# Fitting a minibinder to an Asgard Rieske protein

A phenylalanine, its ring all carbon and hydrogen, sat beside a tryptophan on a helical stretch of our target, a Rieske domain-containing protein from the Asgard group. Nearby loops added histidines, lysines and an arginine to the site.

Here is the target: MGRKKGRYDMAKEKIGSISEVPPGTAKGYKIKGFDLAIFNIEGEFYAIDRKCTHLGGNLAKGKIEDKTVTCPRHGAKYNLKTGKLLEQAGTIAAWFKKAENTNTYEITIEEEELVITLPDD

And here is the starting minibinder, 70 residues long: SNYEEALEEYLNVKSYWTDVIAEMRRYKDAGLLSPRELRMAVRGAIGELRRDSDSPELIRYLAGRFRALL

A model of the two together, with the target as the first chain:
């Protein structure tokens, strides 16, 4: 509900120091109504929705393998760059309510600070 | 806060499993599940639900809704 739909309404937001997310780790951030997981993969940063599309599992606590993350709750796997669902949750519930692609956000580094582009309200 | 996260999780679990129940009902009503398949799906889904929630009240509520499909 808190995201604007139009591409003309994007704004850059500083969210913290790159040191807050050591390589090979992820951290959750809440900013401007967005609930994000930020990943550091060998110095490259990726941002996706923190809540897994399947059941809201915390992707910031997921298993990181290369540029993928596996939701710790039911095993849905996502590409961190594209947000595409790579593997469906392996549950009976998924036959009826499937995990879907997750949202990604542009994230850059400016003077050792993480800067994310978000829809502006 | 820990309270806000717990409430959010509770609502997410409730919403997700409600959607699962609704879709399972659609499959049943469309004749896409034999009575045996439906029983197996309901029992399996309740098992998964019990592992997904820390709320006995929510589990009882949703499990009851699953069983009502039978």

Every structure and every effect on binding I describe came from a prediction model, with nothing measured at the bench. Each candidate was made from the best design so far and ranked against it, so try guessing as we go. The starting design had no reliable placement on the target, which left its contacts unknown.

## Along the binder's first two helices

The first candidate carried D52I, exchanging an aspartate on the binder's second helix for a branched hydrocarbon. As far as binding the target went, the mutation was predicted to be detrimental. This candidate could not be placed reliably either, so no contacts explained the loss.

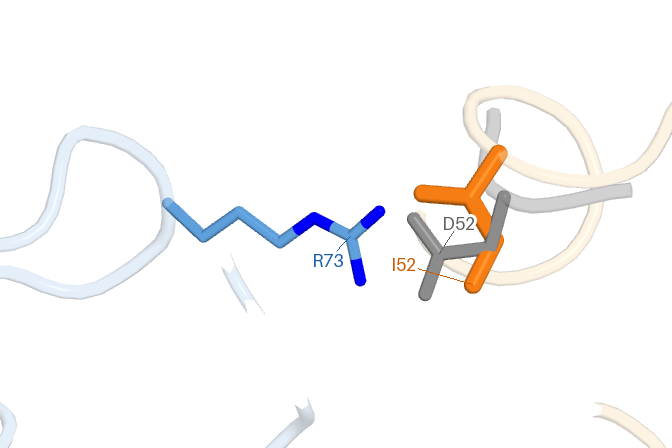
D52I near target Arg73, with the old binder laid onto the new pose, the old side chain in gray, the new one in orange and the target in blue. These views use one predicted model apiece and draw its polar contacts as dashes; the text goes by what most predictions agree on, which may be fewer bonds.

N12Q lengthened an asparagine on the first helix by one carbon while keeping its amide. Against the target, the prediction was essentially no change from the best design so far. The placement remained uncertain, though so mild a substitution may simply have been easy to tolerate. It was not kept.

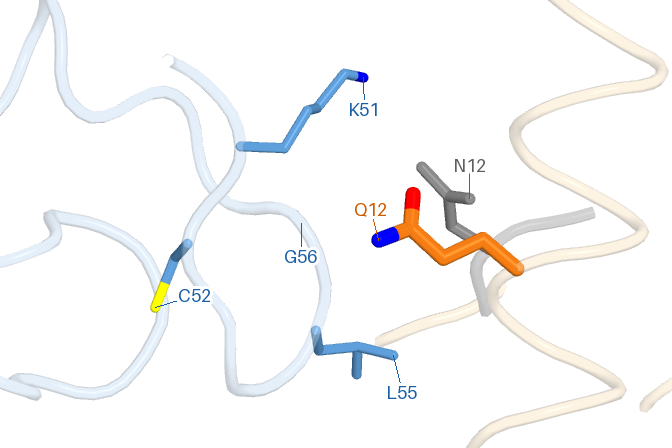
N12Q, shown with target Lys51, Cys52, Leu55 and Gly56.

Next came A41W with D52N, both on the second helix: a small alanine became tryptophan, and the aspartate became its neutral amide. This variant's predicted affinity was lower than that of the best design so far. Without a dependable structure, I could not separate added bulk from lost charge.

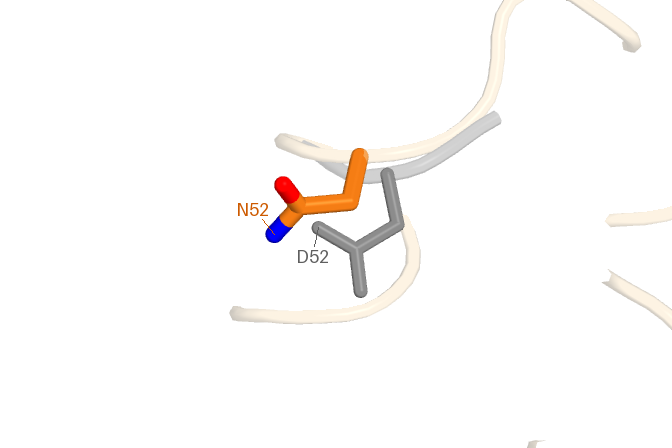
D52N, with the old binder laid onto the new pose and no target residue near enough to draw.

D52M put a flexible, nonpolar methionine in place of the same aspartate. For binding, the mutation was computed to be harmful. Again no clear pose emerged, but the result suggested that isoleucine's branching had not been the only problem at this position.

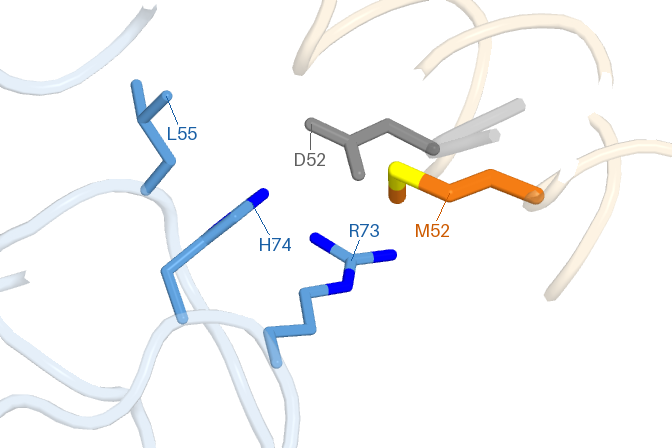
D52M beside target Leu55, Arg73 and His74.

Another candidate paired M24I, a branched replacement for a methionine on the first helix, with D52T, which offered a hydroxyl in place of the carboxylate. It was modelled as a regression from the best design so far. Its contacts were unresolved, and neither mutation could be blamed alone.

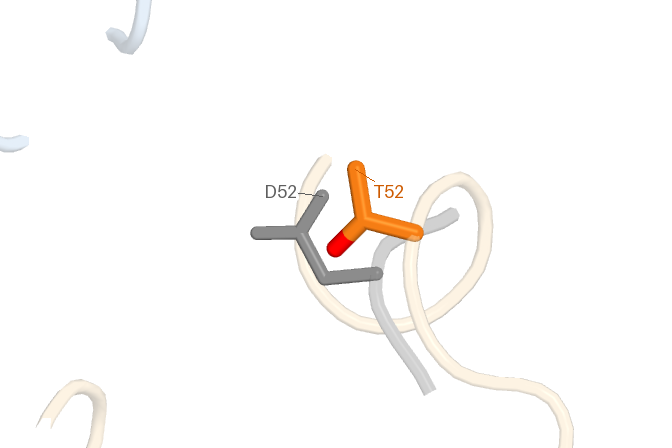
D52T, with the old binder overlaid on the new pose and no target residue within drawing distance.

Y16Q and E48I together removed an aromatic ring from the first helix and a negative charge from the second. Predicted affinity for the target came out lower. Either original side chain might have been useful, but there was no trustworthy placement to say which.

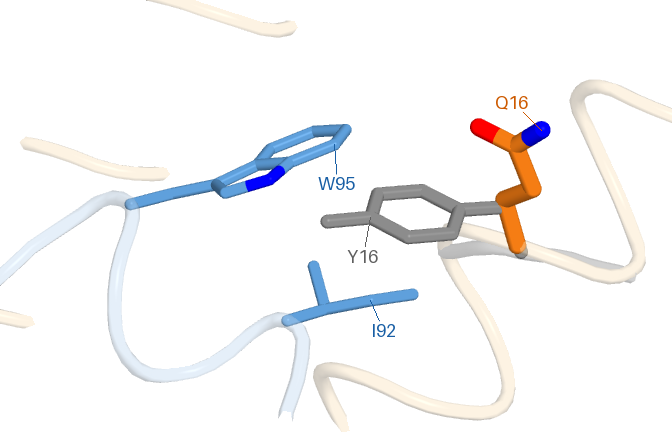
Y16Q with target Ile92 and Trp95, the old binder superimposed on the new pose.

D52Y gave the aspartate's position a large ring tipped with a hydroxyl. Where binding was concerned, the mutation was predicted to be unfavorable, and the pose stayed unsettled. Isoleucine, methionine and tyrosine had each now fallen behind aspartate, which pointed to a preference for something short and negatively charged.

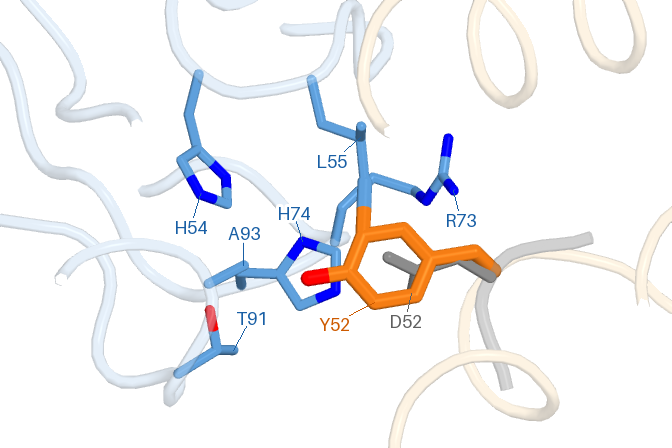
D52Y among target His54, Leu55, Arg73, His74, Thr91 and Ala93.

A41Y with E48V changed the second helix in two places, enlarging the alanine to tyrosine and trading the glutamate for valine. The prediction was a step back from the best design so far, with no reliable contacts to explain it. The starting sequence therefore still led.

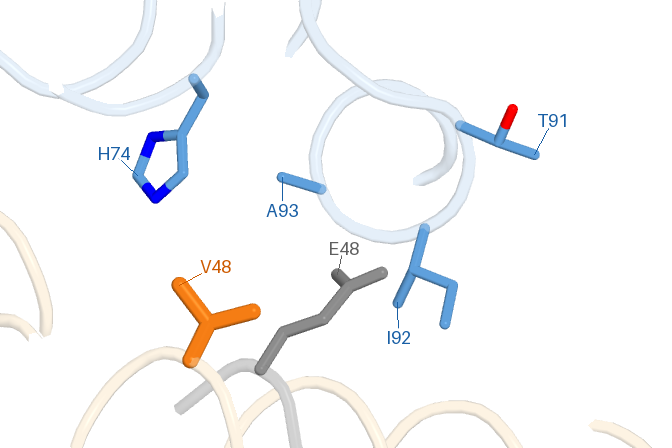
E48V, shown with target His74, Thr91, Ile92 and Ala93.

E9N with A45V replaced a glutamate on the first helix with asparagine, and an alanine on the second with valine. This variant's predicted affinity was higher, and it became the best design so far.

Now the binder had a well-defined pose. Its Asn9 made a hydrogen bond to target Arg73, and its Val45 rested against target Ile92 and Ala93. Valine's extra methyl groups plausibly filled space beside that nonpolar patch, while the amide suited arginine's hydrogen-bond donors. Neither mutation was tried alone, so the credit belonged to the pair, and both were carried forward.

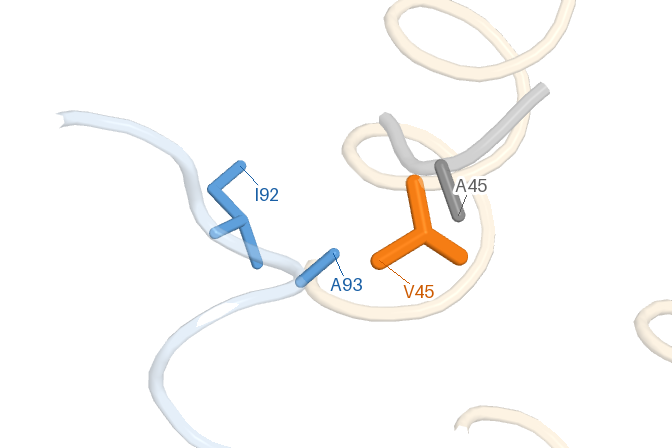
A45V next to target Ile92 and Ala93.

## Around the target's Phe96

Binder Met24 lay against target Phe96, and M24Y swapped its flexible chain for an aromatic ring. As far as binding went, the mutation was predicted to be severely detrimental. The model could no longer place the binder with confidence. Two rings can pack well together, but only given room, and a rigid tyrosine was probably too bulky here.

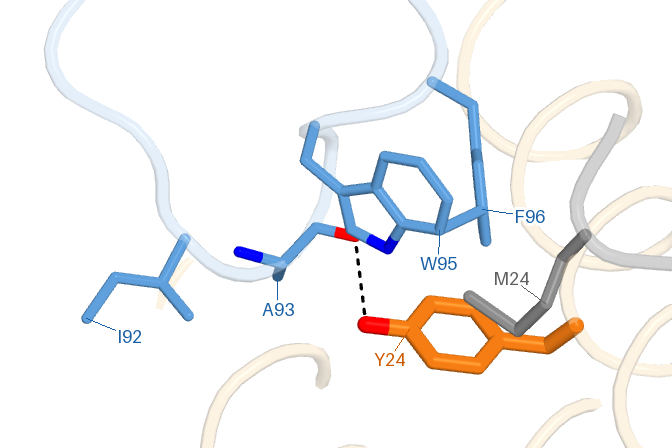
M24Y with target Ile92, Ala93, Trp95 and Phe96.

M24V replaced that same methionine, the neighbor of target Phe96, with a smaller valine. The computed result was about level with the best design so far. Val24 still reached the ring, although binder Val20 lost contact with it, and binder Glu8 came near the similarly charged target Asp35. Position 24 apparently tolerated a compact nonpolar side chain far better than a large aromatic one. Methionine stayed.

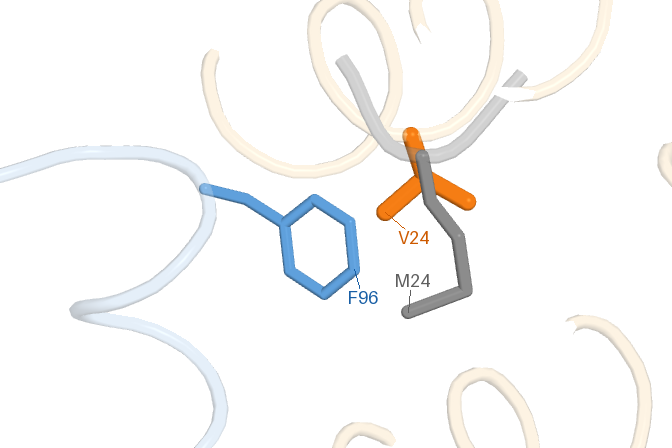
M24V beside target Phe96.

Binder Tyr27 also leaned on target Phe96, and Y27R turned it into arginine. Predicted affinity rose above that of the best design so far, and the mutation was kept.

Arg27 still packed against Phe96 and added a hydrogen bond to the backbone of target Trp95. Arginine can lay its long side chain along a ring while its tip donates to a carbonyl, and that double role likely helped. Elsewhere, binder Trp17 gained contact with target Leu55, binder Val20 lost target Ala93, and binder Glu8 approached the negative charge of target Asp35.

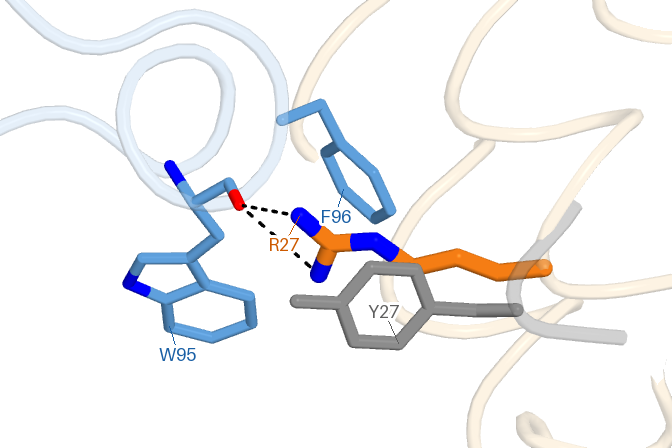
Y27R, shown with target Trp95 and Phe96.

E23F took binder Glu23, another residue touching target Phe96, and made it phenylalanine. For binding the target, the mutation was modelled as detrimental, and it was dropped. Phe23 touched both Phe96 and Lys97 of the target, while binder Val20 regained target Ala93 and binder Trp17 lost target Leu55. Those contacts did not clearly explain the decline. Perhaps an acid suited the neighborhood of a lysine better than another ring did.

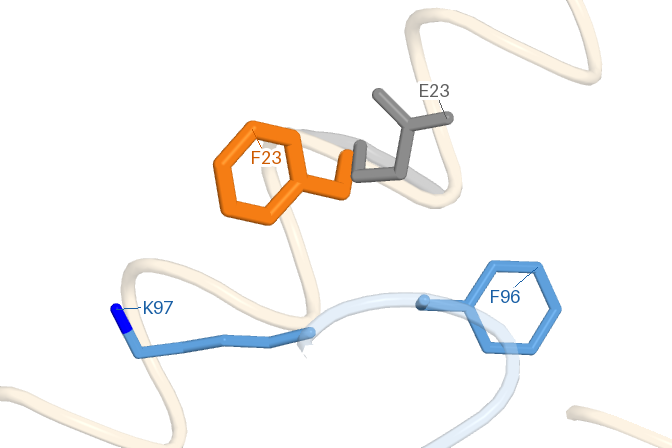
E23F alongside target Phe96 and Lys97.

## The target's loops and the patch at Ala93

The next candidate combined V13L and D52L. Binder Val13 had only grazed target Leu55 and Arg73. Binder Asp52 packed against both, formed a salt bridge and a backbone hydrogen bond with Arg73, and hydrogen-bonded to target His74.

The pair was predicted to be a large regression from the best design so far, and the pose became unreliable. Leucine's side chain could supply neither the charge nor the hydrogen bonding of aspartate. That was a likely cause, consistent with the earlier losses at position 52, though the larger residue at position 13 may have contributed.

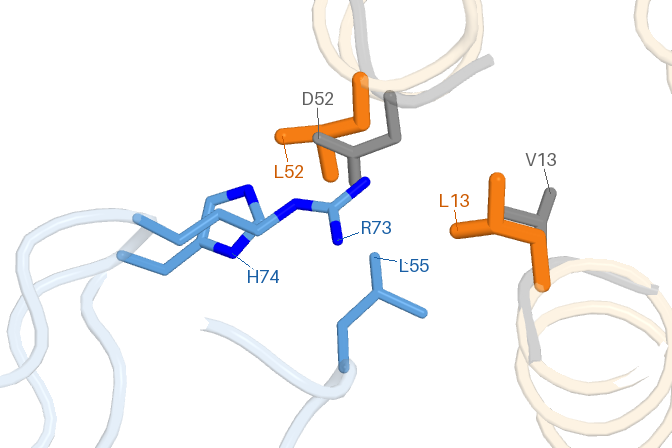
D52L and V13L laid onto the earlier design's pose, with target Leu55, Arg73 and His74.

E48K with D52E reversed one charge and lengthened the side chain carrying another. Binder Glu48 had rested on target Thr91 and Ile92 and hydrogen-bonded to the backbone of Ile92 and Ala93, while binder Asp52 held target Arg73 and His74.

This variant's predicted affinity was far lower, and no dependable placement remained. Backbone amides at the start of a helix often welcome a carboxylate, and lysine could not accept their hydrogen bonds. Glutamate at position 52 may also have overreached its partners. Both explanations were plausible, and this candidate could not distinguish them.

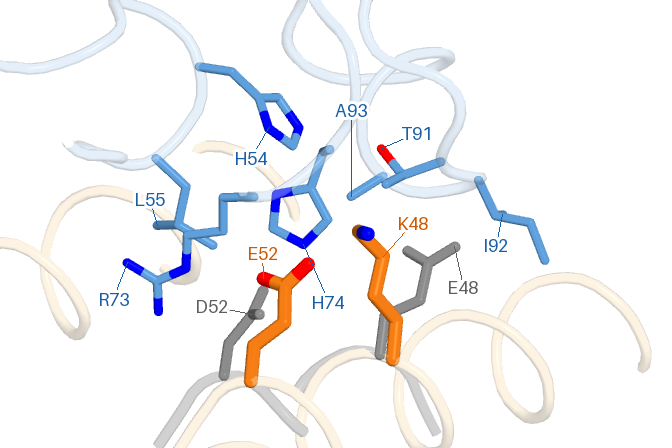
E48K and D52E overlaid on the earlier design's pose, with target His54, Leu55, Arg73, His74, Thr91, Ile92 and Ala93.

Binder Trp17 sat against target Leu55 and Ala93, and W17Y reduced its double ring to tyrosine's single one. As far as binding the target went, the mutation was predicted to be strongly beneficial, and it was kept.

Yet Tyr17 only brushed those two residues, so its own contacts did not explain the gain. The close approach between binder Glu8 and target Asp35 also disappeared. One reading was that the smaller ring let the first helix settle more comfortably, easing that repulsion.

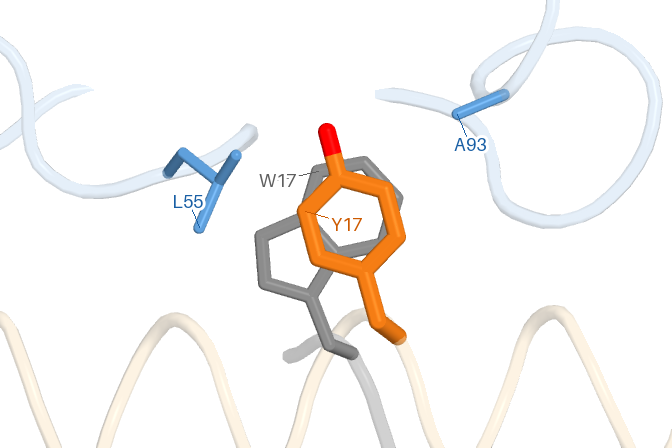
W17Y near target Leu55 and Ala93.

## The whole interface

The best design overall carried E9N, W17Y, Y27R and A45V. It ranked far above the start in predicted binding, and its interface was modelled with confidence.

Here is its sequence: SNYEEALENYLNVKSYYTDVIAEMRRRKDAGLLSPRELRMAVRGVIGELRRDSDSPELIRYLAGRFRALL

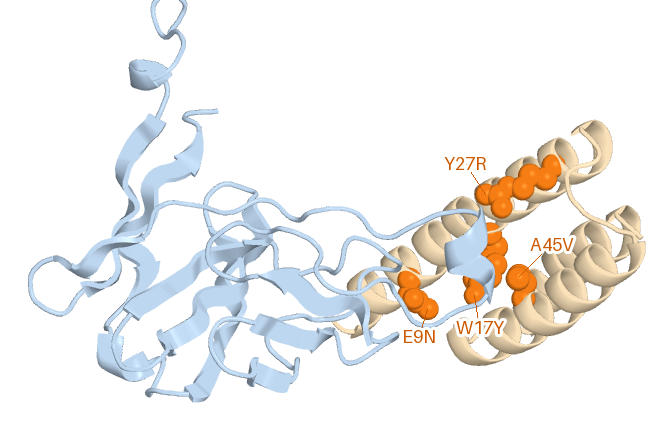
The final complex, with the target in pale blue, the binder in pale orange and the side chains changed by E9N, W17Y, Y27R and A45V as orange spheres.

So what did this target want? Along its loops and the start of its helix, the predictions favored precisely placed acids: binder Asp52 facing target Arg73 and His74, and binder Glu48 meeting the backbone of target Ile92 and Ala93. Every candidate that replaced either fell behind, although Glu48 was never changed alone.

Around target Phe96, they favored an enclosure of nonaromatic side chains, formed by binder Val20, Glu23, Met24, Arg27, Leu33 and Ala41, with Arg27 also bonding to the backbone of target Trp95. Valine served about as well as methionine at position 24.

Elsewhere, they preferred tyrosine to tryptophan at binder position 17, and favored the pairing of a small hydrophobic Val45, against target Ile92 and Ala93, with a neutral, polar Asn9 at target Arg73. In the final model, binder Tyr16 packed across target His54, Leu55, Ala93 and Lys97, hydrogen-bonding to His54 and the Lys97 backbone. Binder Glu8 and Asp19, neither of them varied, formed salt bridges with target Lys51 and Lys97, respectively.

What the predictions argued against was giving up the acids at binder positions 48 and 52, or adding large rings at positions 23 and 24, and possibly 41, beside the target's phenylalanine.